# A nanobody against a eucalyptus plastocyanin-like domain

The starting design was a 118-residue nanobody (VHH) that lay across the β-strands of a plastocyanin-like domain-containing protein from Eucalyptus grandis. All structures and binding outcomes described here were computed, and none was measured. Residues are numbered sequentially along each chain, not by an antibody scheme.

Target sequence: MGFAEPRWVRFSWDVEKMVDPKHVQFIVINGDRTAPTIRAQRGDIIVVQVRDGLGEDLVIVWQGVEKCKGADQPNPAGQVVTHYCLVAKQAGVFSYQAQSKLQRDAGLQGSIVVL

Starting nanobody: QVQLVEYGGGSVQAGGYLRLSCVASGSTFGILIMGWYRQAPGKERELVASIVGNTMTYYADSVKGRFTISRDNAKNTVYLQMNSLKPEDTAVYYCAANKEDDKEPTYWGQGTQVTVSS

Predicted structure:
Amino acid sequence: MGFAEPRWVRFSWDVEKMVDPKHVQFIVINGDRTAPTIRAQRGDIIVVQVRDGLGEDLVIVWQGVEKCKGADQPNPAGQVVTHYCLVAKQAGVFSYQAQSKLQRDAGLQGSIVVL
Amino acid sequence: QVQLVEYGGGSVQAGGYLRLSCVASGSTFGILIMGWYRQAPGKERELVASIVGNTMTYYADSVKGRFTISRDNAKNTVYLQMNSLKPEDTAVYYCAANKEDDKEPTYWGQGTQVTVSS
Repeated sequence: MGFAEPRWVRFSWDVEKMVDPKHVQFIVINGDRTAPTIRAQRGDIIVVQVRDGLGEDLVIVWQGVEKCKGADQPNPAGQVVTHYCLVAKQAGVFSYQAQSKLQRDAGLQGSIVVL
Repeated sequence: QVQLVEYGGGSVQAGGYLRLSCVASGSTFGILIMGWYRQAPGKERELVASIVGNTMTYYADSVKGRFTISRDNAKNTVYLQMNSLKPEDTAVYYCAANKEDDKEPTYWGQGTQVTVSS
């Protein structure tokens, strides 16, 4: 028996700092310097679990994609882990980025592709 | 492995209510998303409601304002309160959960029948 849309998809991100040989700080997600492209289908519920390994505040802004209702429940260890829940209602290309300009410039920005 | 078992299905008249529950057992650590799908005869299975953690929820437009999903993590249980039931809500309701990165739920219950008579 097959599934109808919508579905949910889950991503787990470990966000960390790196320093290259020129002493420029970069942000990696799951060890990759290129921020991942989130790929989903129209109707999907996108859940992103973010483990903040930066040692600083990390807030991701999701542009053009509707958020699920509610807010993350506080977690006793949850200052390190944040969950985002998004609704991919429309096909298109959307973006995400760190709220901090320094973190964006360090590479924390990418795309959401909804087919 | 995770096992999901649904409870609470049955028959009611239109305008009535039912409360479904789904108990997760086994290796339940790390289950973030739980929810309910339904499948009416001759139709594709559709997502009804999802809950992420304890507070972030999604509802299909057809059930908004009538259905409420909630979760008790201490009991590894998710609930679906179904109010103002309509004949169109008649379906088999499946509990689902996601533990791994995937485009679809990893674990499914066997389903519970909900029948709403006119």

The interface centred on the target's Trp8, which was enclosed by the binder's Ile33, Tyr37, Leu47, Ser50, Ala96, Asn98 and Pro105. CDR3 ran alongside target residues Arg10 to Ser12, while CDR2 covered a largely nonpolar patch formed by Ile45, Val47, Cys85 and Val87. Each step mutated the nanobody and was judged against the parent sequence, the best design up to that point.

## CDR1 beside Trp8 and Arg10

Step 1 introduced G35D at a glycine that only grazed the target's Trp8. Predicted affinity fell, and the variant had no reliable binding pose. Aspartate probably brought both bulk and a poorly solvated charge into the space beside the indole ring.

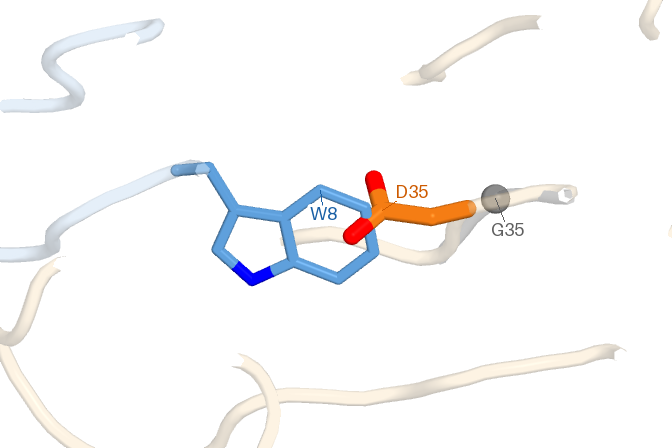
G35D near the target's Trp8, with the old side chain in gray, the new one in orange and target residues in blue. In every panel, a dashed line is a polar contact in that particular model; the text follows the consensus of the predictions, so the two can differ.

In step 2, L32K replaced a leucine that rested against the target's Arg10 and His83. The result was a fall in predicted affinity, with no dependable placement of the binder. Leucine can lie along the hydrocarbon part of an arginine, whereas lysine may have been repelled by its positive charge.

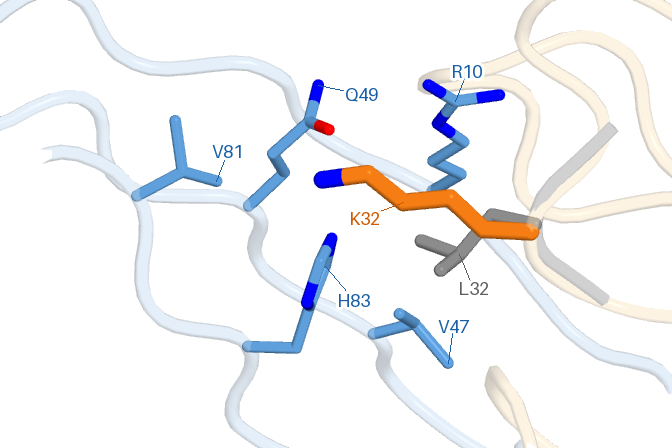
L32K with target residues Arg10, Val47, Gln49, Val81 and His83.

Step 3, G30M, changed a glycine that made only marginal contact with the target's Arg10. Predicted affinity dropped, and the pose became uncertain. So faint a contact does not explain the loss, although glycine may have allowed a loop shape that methionine disfavors.

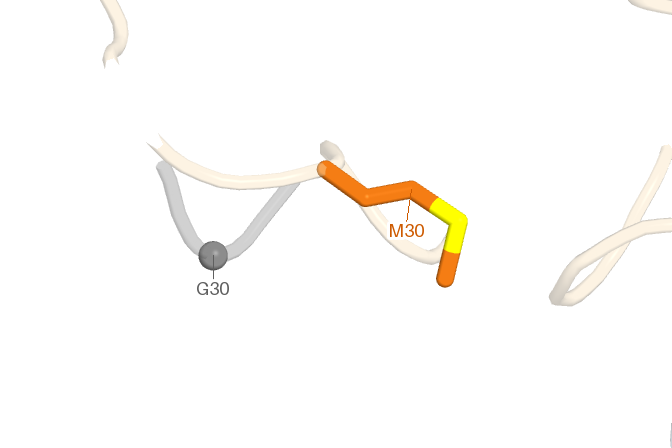
G30M, with no target residue near enough to be drawn.

Step 4 returned to Leu32, between the target's Arg10 and His83, with L32Y. This lowered predicted affinity and left no credible complex. Since lysine had also fared poorly, the site seemed to suit a compact, nonpolar side chain better than a longer one with a polar tip.

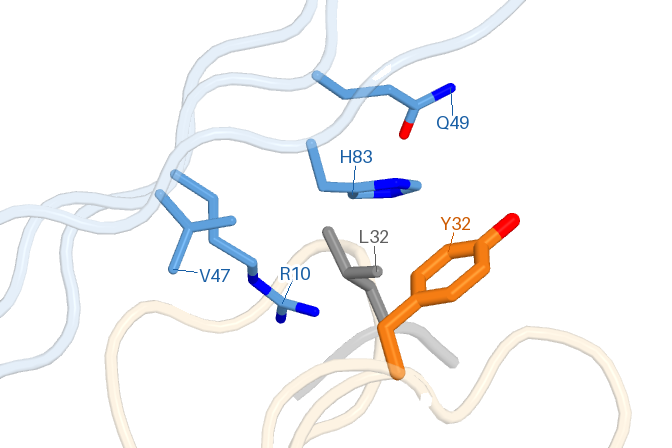
L32Y with target residues Arg10, Val47, Gln49 and His83.

## The base of CDR3

The mutation in step 5 was A97D, at an alanine on the fringe of the target's Trp8. Predicted affinity declined, and no binding mode could be trusted. A carboxylate at the foot of CDR3 may have been partly buried, unsettling the loop.

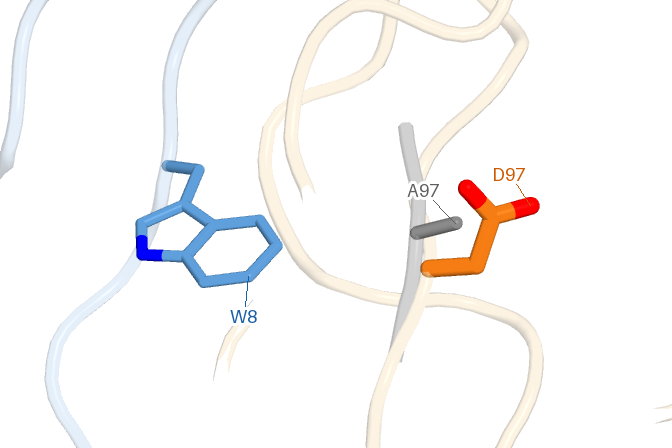
A97D near the target's Trp8.

Step 6 made N98Q, lengthening an asparagine that packed against the target's Trp8. Predicted affinity fell, and the model found no convincing pose. Glutamine keeps the amide but carries it one carbon farther out, so the loss suggested that reach mattered here.

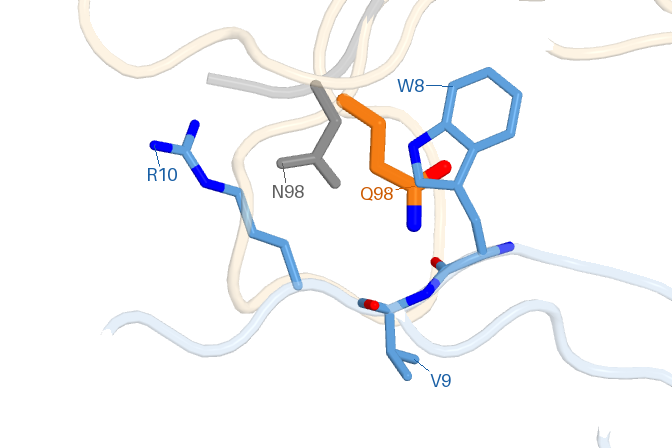
N98Q with target residues Trp8, Val9 and Arg10.

## The nonpolar face under CDR2 and CDR1

In step 7, Y58F removed the hydroxyl from a CDR2 tyrosine lying on the target's Ile45 and Val87. Predicted affinity went down, and the binder's position was poorly defined. Although the ring's partners were nonpolar, its polar group evidently counted, perhaps by keeping an exposed edge solvated.

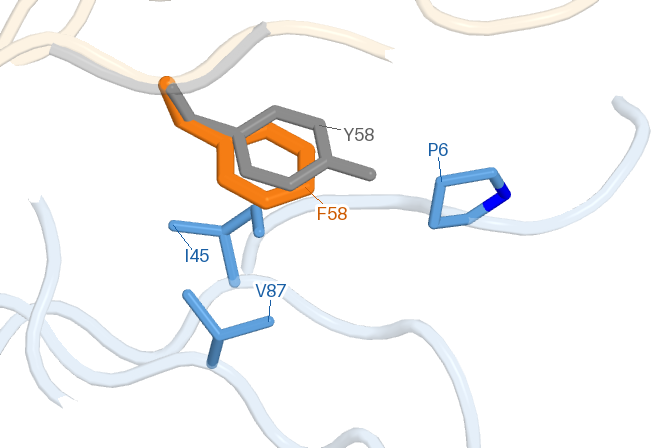
Y58F with target residues Pro6, Ile45 and Val87.

Step 8, I33A, shortened an isoleucine that touched both Trp8 and Val47 of the target. A fall in predicted affinity followed, with no well-supported pose. Alanine was probably too small to fill the space between these hydrophobic residues.

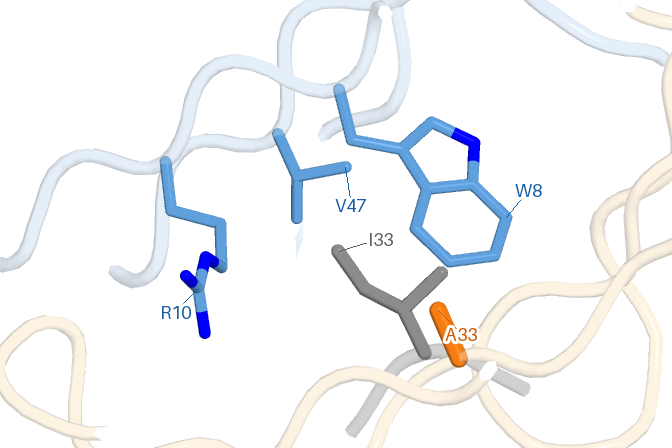
I33A with target residues Trp8, Arg10 and Val47.

Step 9 put M34S next door, at a methionine that scarcely reached the target's Trp8. Predicted affinity decreased, and the docking was unreliable. This position usually points into a nanobody's core, so a small polar residue may have weakened the support beneath CDR1.

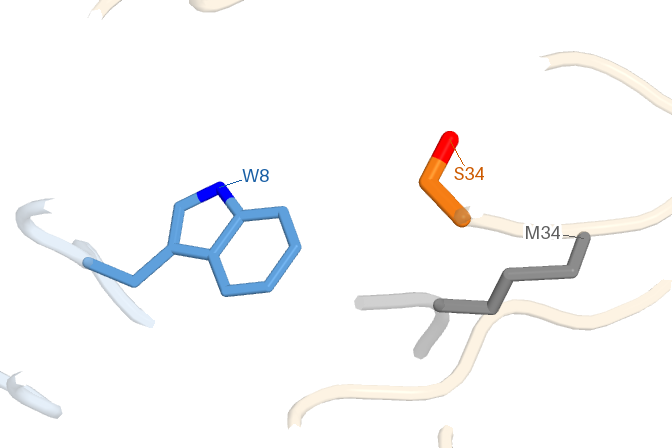
M34S near the target's Trp8.

## The far end of CDR3

Step 10 introduced T106V at a threonine with no persistent target contact. Predicted affinity rose sharply, and this variant became the parent sequence. Valine, similar in shape but lacking the hydroxyl, packed against the target's Pro6. Elsewhere, the binder's Tyr37 gained a hydrogen bond to the backbone of Arg7, and Asn98 both packed against Arg10 and hydrogen-bonded to it.

In exchange, the binder's Leu32 left Arg10, Leu47 left Pro6, and Asp101 lost its hydrogen bond to Ser12. The benefit may therefore have come from a resettling of the whole interface as much as from the new nonpolar contact.

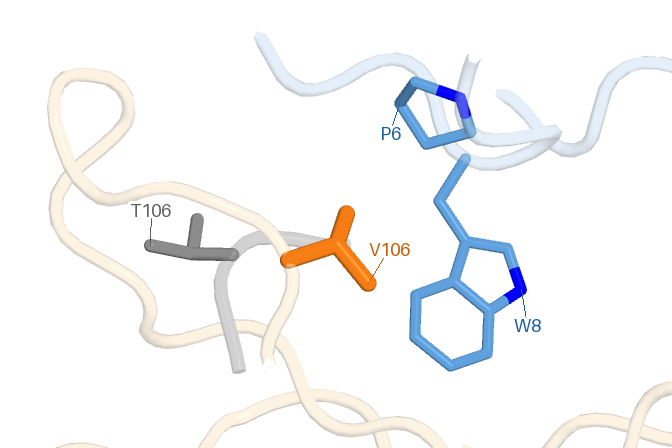
T106V with target residues Pro6 and Trp8.

## Side chains over the target's strands

Step 11 tested Y58I on the new parent, where the tyrosine still covered the target's Ile45 and Val87. Predicted affinity fell steeply, and no trustworthy pose remained. Isoleucine has neither a flat ring nor a polar group, and together with the phenylalanine result this suggested that hydrophobicity alone was insufficient.

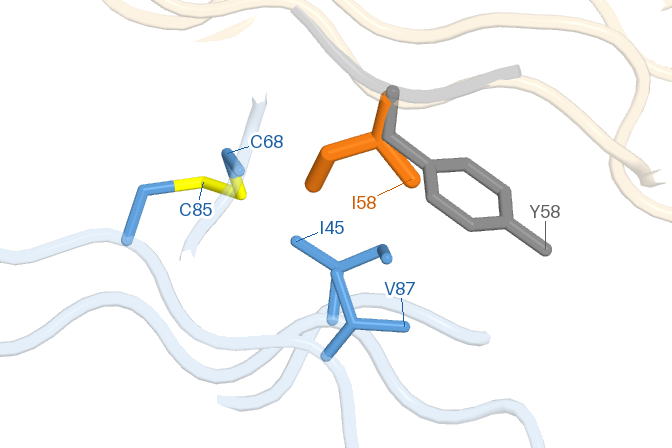
Y58I with target residues Ile45, Cys68, Cys85 and Val87.

In step 12, I33V trimmed one carbon from an isoleucine that now contacted the target's Trp8, Arg10 and Val47. Predicted affinity fell. Valine kept Trp8 but no longer reached Arg10 or Val47. As with alanine, the full length of isoleucine appeared necessary to bridge the neighbouring strands.

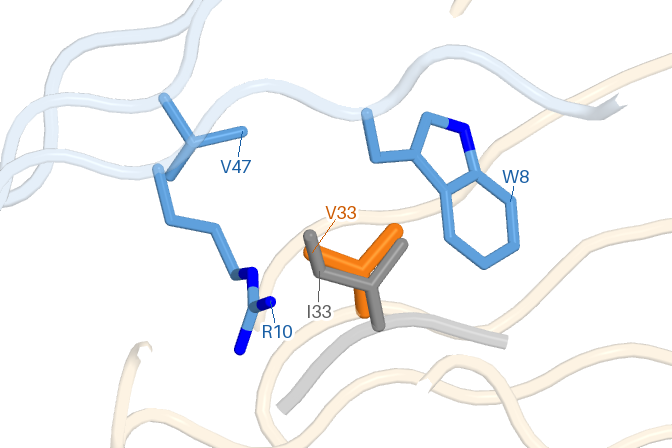
I33V with target residues Trp8, Arg10 and Val47.

Step 13, D102T, replaced a CDR3 aspartate that lay against the target's Arg10. The fall in predicted affinity was large. Threonine only brushed Arg10, and the binder's Asn98 lost both its packing and its hydrogen bond with that arginine. Tyr37 also lost its bond to the Arg7 backbone, while Leu32 returned to Arg10 and Leu47 to Pro6. Much of the rearrangement from step 10 was thus undone, possibly because aspartate's charge or backbone preferences had held the loop beside the arginine.

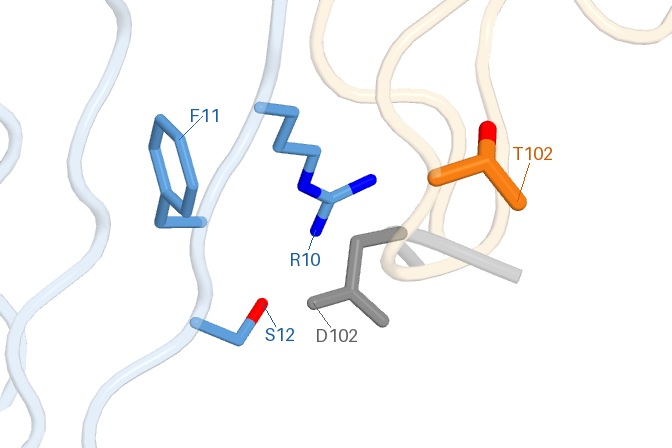
D102T with target residues Arg10, Phe11 and Ser12.

Step 14 made Y58H, another exchange of the tyrosine over the target's Ile45 and Val87. Predicted affinity rose, and the mutation joined T106V in the parent sequence. Histidine preserved the packing on both residues, although Tyr37 lost its hydrogen bond to the Arg7 backbone and Val106 drew away from Pro6. Histidine and tyrosine each combine a flat ring with a polar group, which may be why they outperformed phenylalanine and isoleucine. The contacts did not show why histidine was the better of the two.

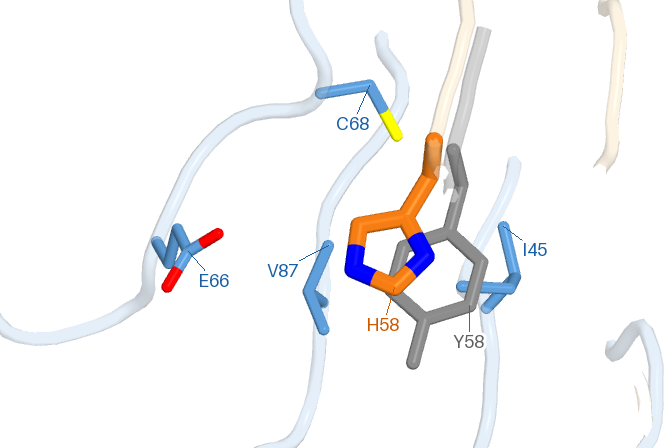
Y58H with target residues Ile45, Glu66, Cys68 and Val87.

## The edges of the Trp8 site

Step 15 introduced P105E at a proline that had originally touched the target's Trp8 but by now made no lasting contact. Predicted affinity rose, and the mutation was carried forward. Glutamate made no lasting contact either, but the surroundings shifted. The binder's Leu32 and Lys103 packed against Arg10, and the backbone of Glu100 took over from that of Asp101 in hydrogen-bonding to it. Ser50 stopped packing on Trp8, and Asn98 on Arg10. The effect was probably indirect, with the removal of a rigid proline letting CDR3 lie differently along the strand.

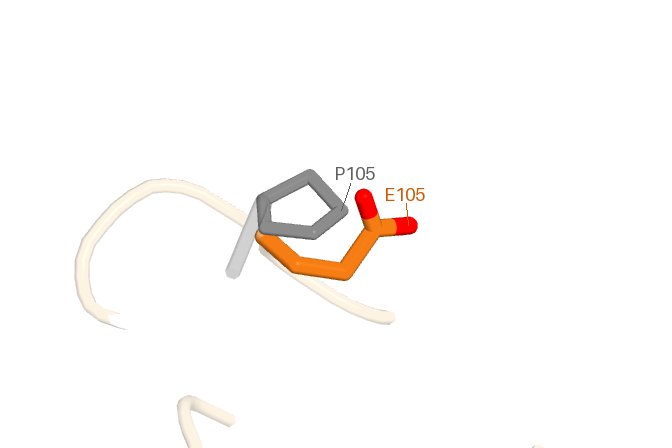
P105E, with no target residue near enough to be drawn.

In step 16, A97L enlarged the alanine at the margin of the target's Trp8. Predicted affinity was essentially unchanged, so the parent sequence was kept. Leucine's contact with Trp8 was just as faint, and the binder's Lys103 lost its packing on Phe11. Given the earlier aspartate result, this position seemed to tolerate nonpolar bulk more readily than negative charge.

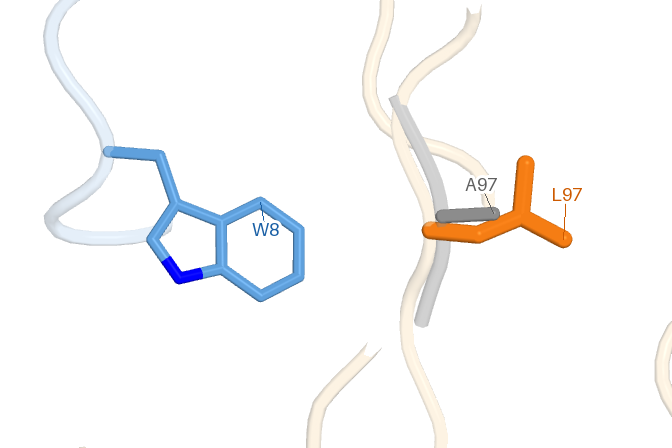
A97L near the target's Trp8.

Step 17, M34R, changed the methionine that lay just within reach of the target's Trp8. Predicted affinity fell heavily, and the complex had no reliable geometry. Like serine, arginine probably deprived the nanobody's core of a hydrophobic residue, with the added cost of burying a charge.

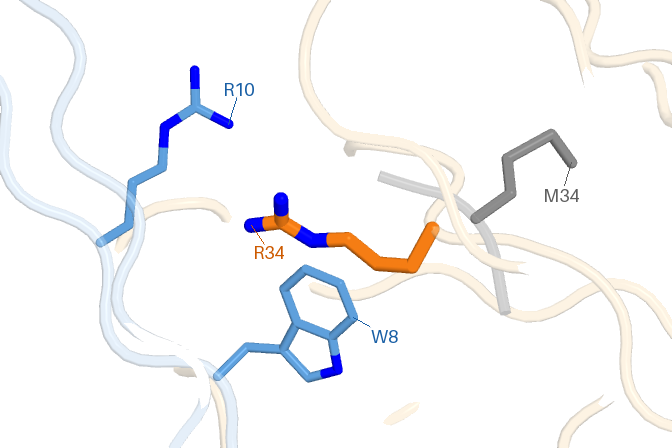
M34R with target residues Trp8 and Arg10.

## The resulting interface

The best design was Y58H+P105E+T106V, with a confidently modelled interface and a predicted affinity far above that of the start.

Final nanobody: QVQLVEYGGGSVQAGGYLRLSCVASGSTFGILIMGWYRQAPGKERELVASIVGNTMTHYADSVKGRFTISRDNAKNTVYLQMNSLKPEDTAVYYCAANKEDDKEEVYWGQGTQVTVSS

Of the changed residues, only His58 steadily touched the target. In the framework, Arg45 formed a salt bridge with the target's Glu5, and Tyr37 hydrogen-bonded to the backbone of Pro6. Ser50 made a hydrogen bond to Trp8, and Glu100 made one to Gln49. The binder's Lys64 remained near the like-charged Lys89 of the target, a pairing no step tested.

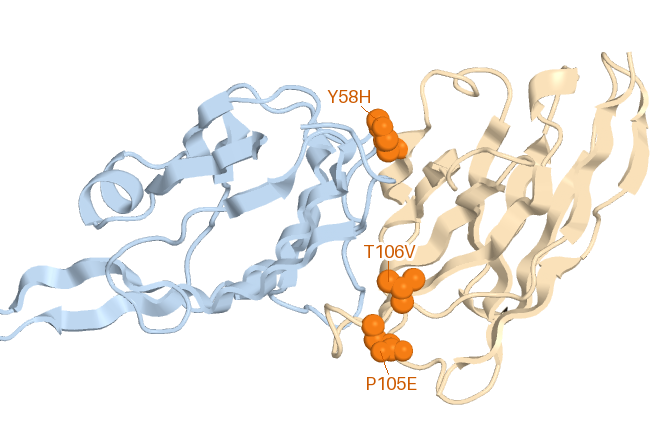
The whole final complex, with the target in pale blue, the binder in pale orange and the side chains that differ from the start as orange spheres.

## What this target wants from a binder

The predictions favor a close enclosure of the target's Trp8 by the binder's Ile33, Tyr37, Leu47, Ala96 and Asn98, with full-length isoleucine at 33, a short amide at 98 and glycine nearby at 35. Around the target's Arg10, they favor leucine at binder position 32, aspartate at 102 and a CDR3 backbone able to hydrogen-bond along the strand. Valine at 106 and glutamate at 105 appear to help by shaping that loop.

Over the target's nonpolar patch, the modelled interface relies on the binder's Val52 and Met56, with a polar aromatic ring at 58, preferably histidine. The predictions argue against purely hydrophobic replacements at 58, shorter side chains at 33, lysine or tyrosine at 32, methionine at 30, aspartate at 35 or 97, and polar or charged substitutes for Met34.